Q: The target is a thioesterase, with this sequence: MAADERGLVHGGFVFGLADYAAMLAVNDPNVVLGGAETRFLKPVRVGERLEARARIEETDGRKSRVKVEVLRDSEAVMTGTFSCFTLDRHVFDRP

The starting minibinder is: ELRRVDEAIVRIDLDTGRFYIEQPYRDENGNLVRRVRYFDADADESENPPLARFRRLFELLLR

This is the structural model for those sequences.
Amino acid sequence: MAADERGLVHGGFVFGLADYAAMLAVNDPNVVLGGAETRFLKPVRVGERLEARARIEETDGRKSRVKVEVLRDSEAVMTGTFSCFTLDRHVFDRP
Amino acid sequence: ELRRVDEAIVRIDLDTGRFYIEQPYRDENGNLVRRVRYFDADADESENPPLARFRRLFELLLR
């Protein structure tokens, strides 16, 4: 699932890394992802080193818009904007 | 160069599974600072449940 037989890393994994970095930037235990707009720019192979950089561009109440770049050797392989929400309690504890 | 407190950086080596994580963190005095952590295959992740989930996804990558 995460990579094919030729060593091509599945885009969902790269998205998961970006989403994880976005949640870390918000730094709230009750953060949830509301949506994302992404572009996959370059293929990624098993064995490569990746760096996801996530930066909050705007916060409006409980909504944060987070820009993420995933880099390989300083070259962007994926970019996206993640709409994150901080809830007052864990999403499973809400009515 | 000043580090931004509202930025997170995650580095991952897809060959070894080692993580480097830098994120905003509110310390015991309430100050917003940067927290830097390194994780290898046997690191305790109890304080960061989303990391445990992501790491399991990464382990599937290595199969």

A: Every structure and outcome here is predicted, and none comes from measurement.

Q: Is the binder expected to bind better or worse after V10I+I12M?

A: Worse, apparently. On the binder's first strand, V10 rests against target L17, Y20 and A21, and I12 against target L17. The variant has no reliable placement, perhaps because larger side chains crowd this surface. The starting design remains the template, the best so far.

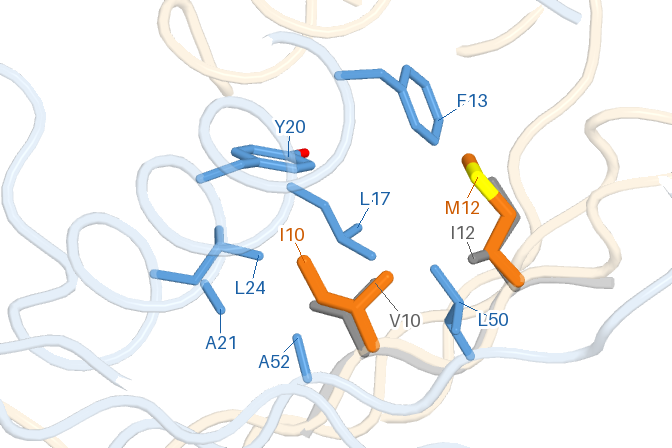
V10I+I12M near target L17, Y20 and L50, with old side chains gray, new ones orange and target residues blue. In every panel, a dashed line is a polar contact in that particular model; the text goes by what most predictions agree on, which may be fewer bonds.

Q: Is V10E+R26Q predicted to improve on the template?

A: No, it is a step backward, with no dependable bound structure. Binder R26 has no lasting contact to lose, so the likelier cause is the charge that V10E brings to a hydrophobic patch.

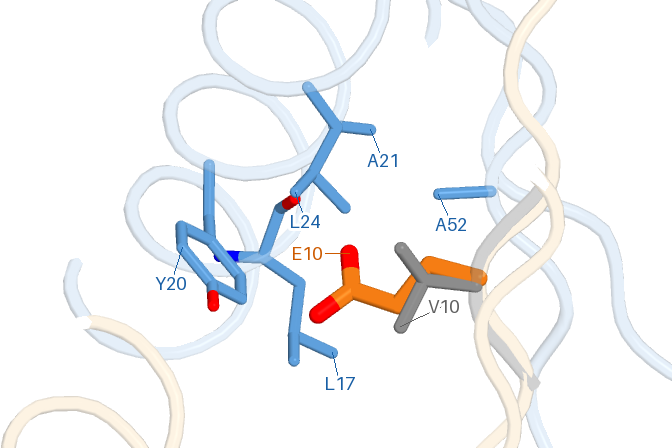
V10E beside target L17, Y20 and A21.

Q: Does I12V impair predicted binding?

A: No, it improves it, and V12 joins the template. Like isoleucine, valine touches target L17 and pairs with the backbone of target L50. Being one carbon smaller may ease the fit, though the contacts show no difference.

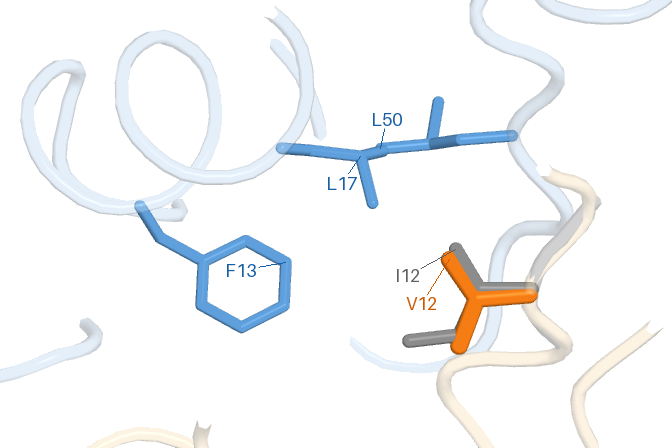
I12V beside target F13, L17 and L50.

Q: Good or bad for modelled binding: P24I+F54H?

A: Good, and both changes are kept. The binder shifts, and its helix residue 54 leaves target F13, G16 and L17 for M23 and V31, staying against Y20. Histidine hydrogen-bonds to the target's V31 backbone, which phenylalanine's ring cannot do. Binder position 24 releases target A25 and N27, while binder V5 takes up both.

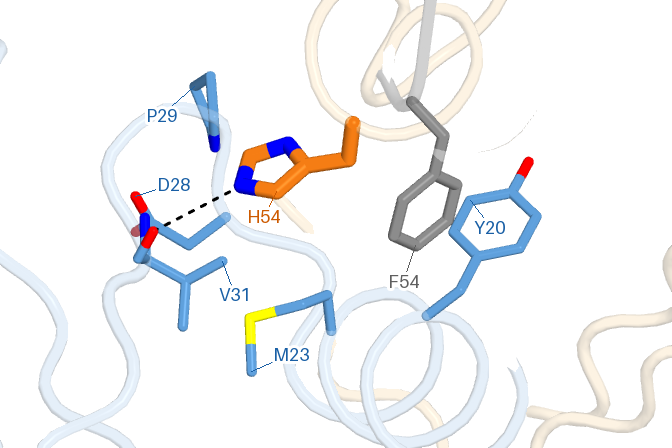
F54H near target Y20, M23 and V31, with the old binder overlaid on the new pose.

Q: Should binding be better or worse after A8V+R55V?

A: Far worse, by prediction, with no convincing placement. Binder A8 nestles against target L24 and A25 while pairing with the A54 backbone, so branched valine may not fit. Binder R55, which touches target Y20, could also matter.

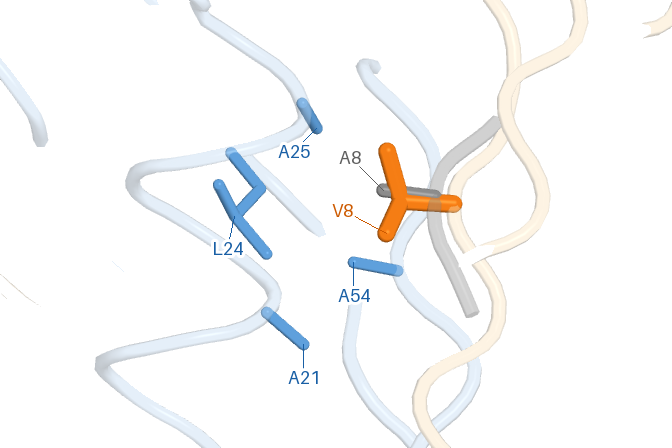
A8V among target A21, L24, A25 and A54.

Q: Is V12I+P50D a predicted improvement on the template?

A: No, a large step backward. Binder I12 keeps its backbone bond to target L50, but leans on target F13 in place of L50. Binder position 50 loses only a glancing contact with target N27. Undoing the helpful I12V plausibly contributes, though the new aspartate may too.

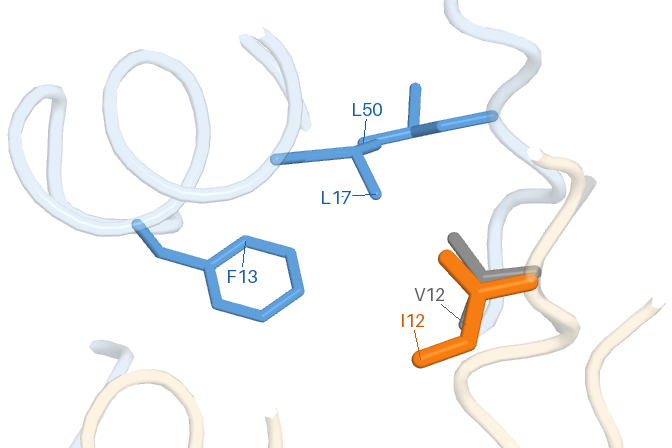
V12I beside target F13, L17 and L50.

Q: Does R11S+L14R impair computed binding?

A: Yes, severely, and no trustworthy pose emerges. Serine cannot reproduce binder R11's salt bridge to target E51. Binder L14 lies against target M1, F13 and L50, greasy neighbours that probably suit arginine poorly.

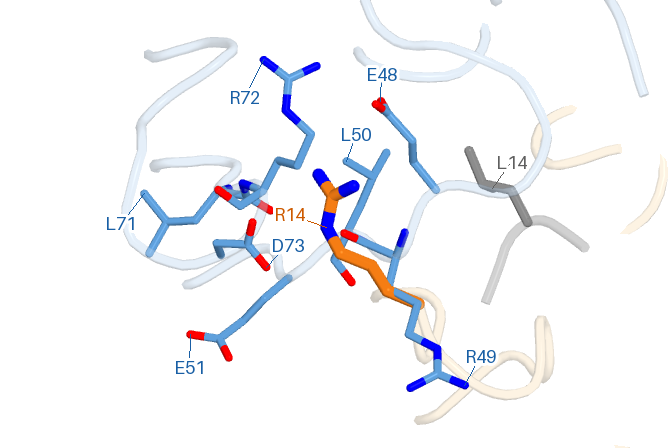
L14R near target E48, L50 and L71, with the variant overlaid on the earlier pose.

Q: Good or bad for predicted binding: L2Y+R3K?

A: Neither, so the template stays. Binder Y2 keeps leucine's contact with target P29 and adds D28. Binder position 3 bonds to target N27 through its backbone, which lysine supplies as well as arginine.

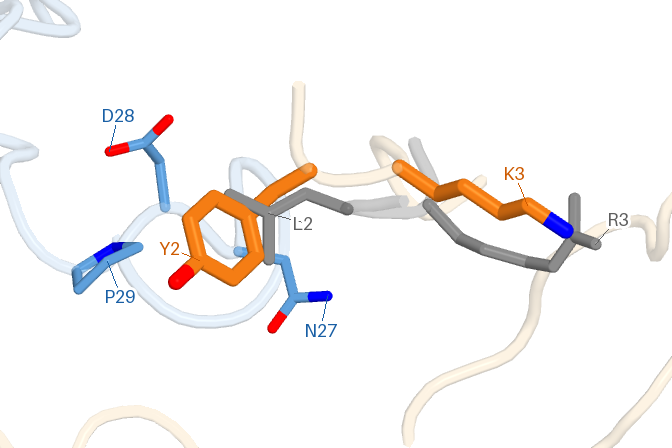
L2Y+R3K beside target N27, D28 and P29.

Q: Would the binder bind better or worse after D6E+L62M?

A: Worse, the predictions say. Binder position 6 still only grazes target A54, R55 and I56, and position 62 still meets target F13. Elsewhere, binder R3 loses its bond to target N27, but the local contacts offer no explanation.

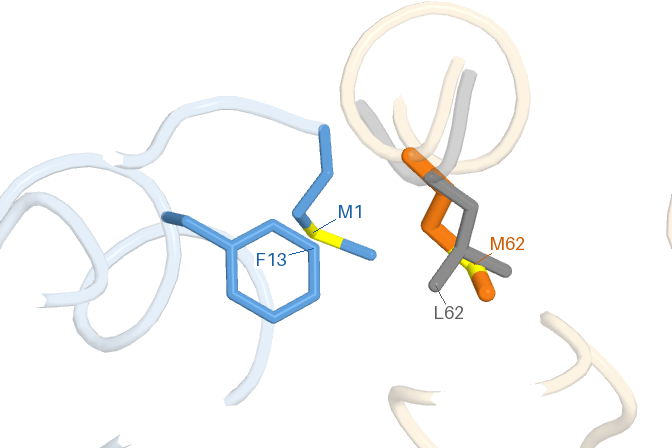
L62M beside target M1 and F13.

Q: Is H54F expected to improve on the template?

A: No, it is a major setback. Phenylalanine returns to target F13, G16 and L17, giving up M23 and the hydrogen bond to V31. This trial isolates binder H54, supporting its part in the earlier gain.

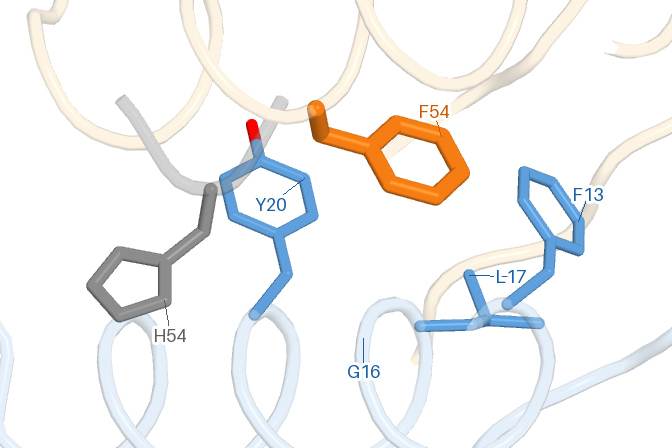
H54F near target F13, G16, L17 and Y20, with the old binder overlaid on the new pose.

Q: Does R4E+L61F impair modelled binding?

A: Yes, it does. Binder position 4 loses its faint contact with target I56 and T59. Binder F61 keeps target F13, loses G16 and gains a backbone bond to A2. The salt bridge from binder E7 to target R55 also disappears, and either change could be responsible.

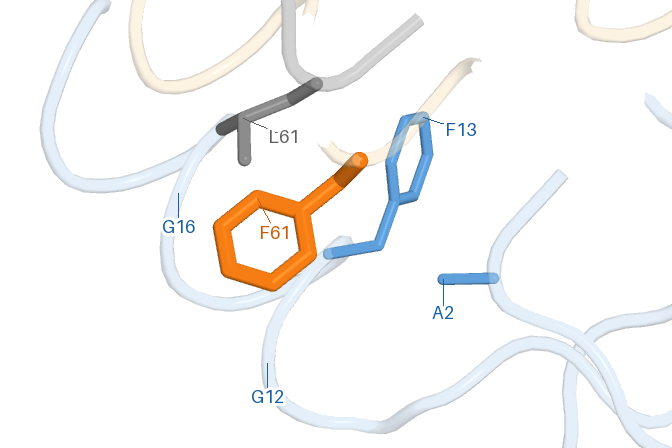
L61F near target A2, F13 and G16.

Q: Good or bad for predicted binding: E7D+I9N?

A: Very bad, with no credible placement. Binder E7 forms salt bridges with target R53 and R55, and binder I9 lies across target E51 and R53. Aspartate may be too short, while asparagine offers less nonpolar surface and favors strands less.

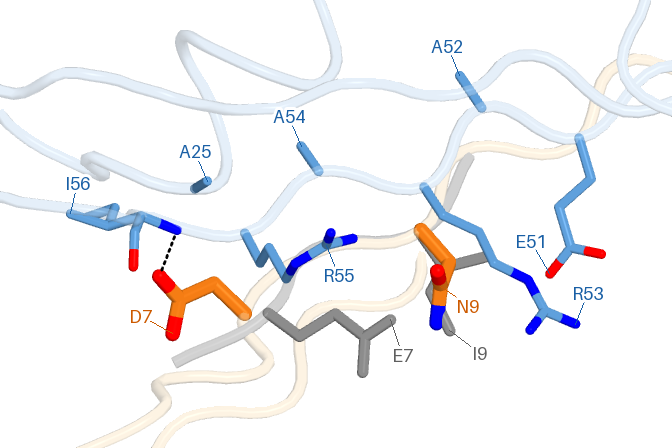
E7D+I9N opposite target E51, R53 and R55.

Q: Is binding expected to be better or worse after D6L+N48D?

A: Better, and both enter the template. Binder L6 only skims target A54, R55 and I56, like the aspartate, and binder position 48 has no stable contact either way. The contacts leave this gain unexplained.

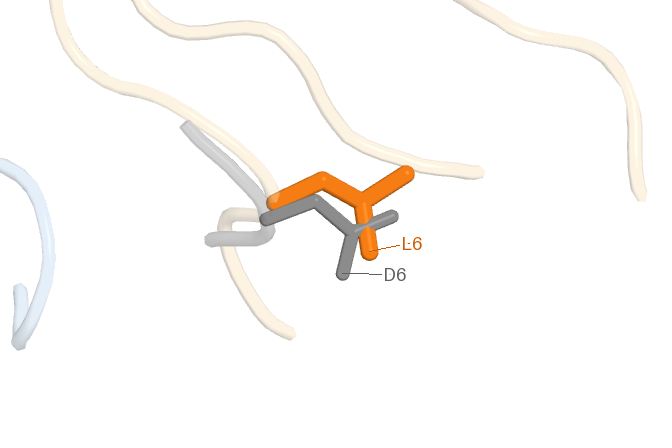
D6L, with no target residue near enough to draw.

Q: Is P50R+L60A predicted to improve on that template?

A: Yes, and both carry forward. Binder R50 reaches target P29, where proline has no lasting contact, while binder position 60 stays off the interface. Binder H54 moves its hydrogen bond from the target's V31 backbone to that of D28. A better fit against this loop may explain the gain.

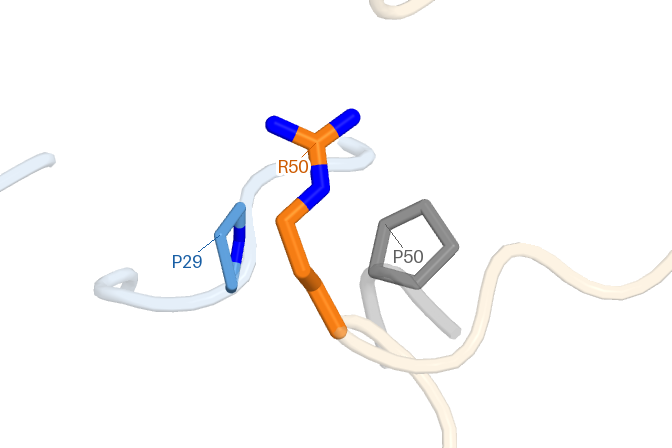
P50R beside target P29.

Q: Does A8Q+F58M impair computed binding?

A: Yes, greatly. Both positions keep their partners, with binder Q8 adding target A21 and binder M58 adding target G16, but binder Q23 loses its hydrogen bond to target N27. As with A8V, crowding at position 8 is plausible, though neither trial isolates it.

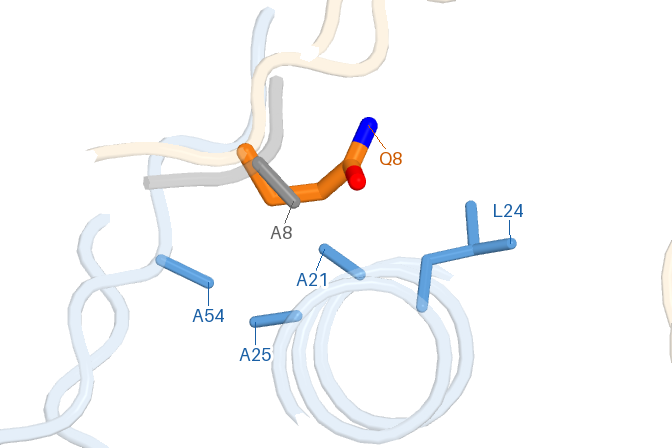
A8Q among target A21, L24, A25 and A54.

Q: Good or bad for modelled binding: V5T+L6E?

A: Very bad. Binder position 5 leaves target A25 and N27 and merely brushes I56. Binder E6 gains a backbone bond to target I56, but binder H54 loses its bond to target D28. Both changes add polarity where nonpolar residues may serve better.

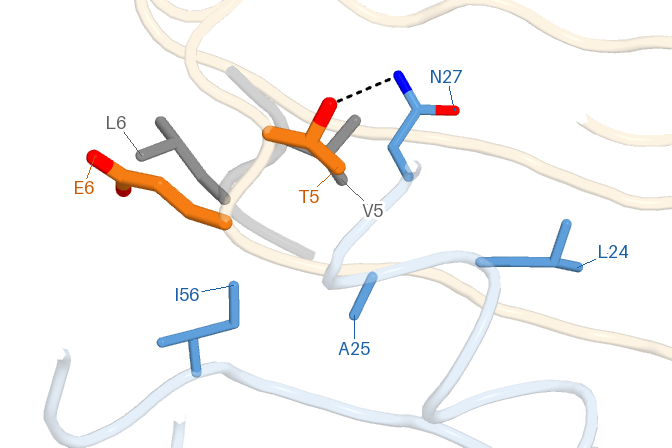
V5T+L6E near target A25, N27 and I56.

Q: Which design is best overall?

A: The one carrying D6L+I12V+P24I+N48D+P50R+F54H+L60A, predicted to bind far better than the start: ELRRVLEAIVRVDLDTGRFYIEQIYRDENGNLVRRVRYFDADADESEDPRLARHRRLFEALLR

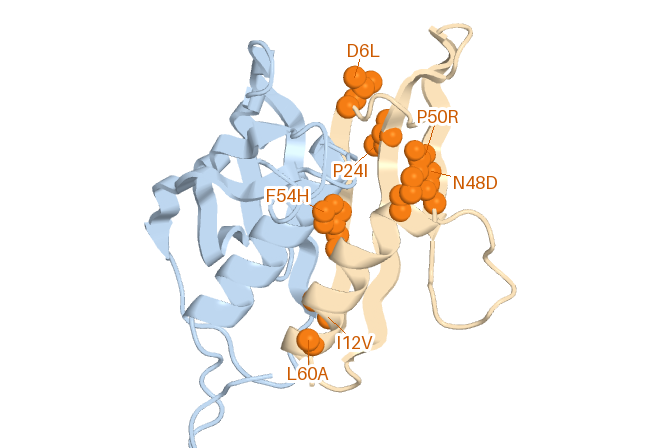
The final complex, with the target pale blue, the binder pale orange and changed side chains as orange spheres.

Q: What does this target want from a binder?

A: The predictions favor a strand and adjoining loop whose positions 8, 10, 12 and 14 pair with the backbone of target A54, A52, L50 and E48. Their side chains are best kept nonpolar and modest: alanine at 8, valines at 10 and 12, and leucine at 14. On the strand's other face, binder E7, R11 and D13 complement target R53 and R55, E51, and R49 respectively, with binder I9 packing among them.

On the binder's helix, they favor histidine at 54, hydrogen-bonding to the target's backbone, and hydrophobic residues at 58, 61 and 62 over target F13. Binder V5, L6 and R50 also appear favorable, though only from paired changes.

They disfavor phenylalanine at binder position 54 and isoleucine at 12. Paired trials also argue against extra bulk at 8 or 10, charge at 10 or 14, glutamate at 6, and shortening the salt-bridging side chains.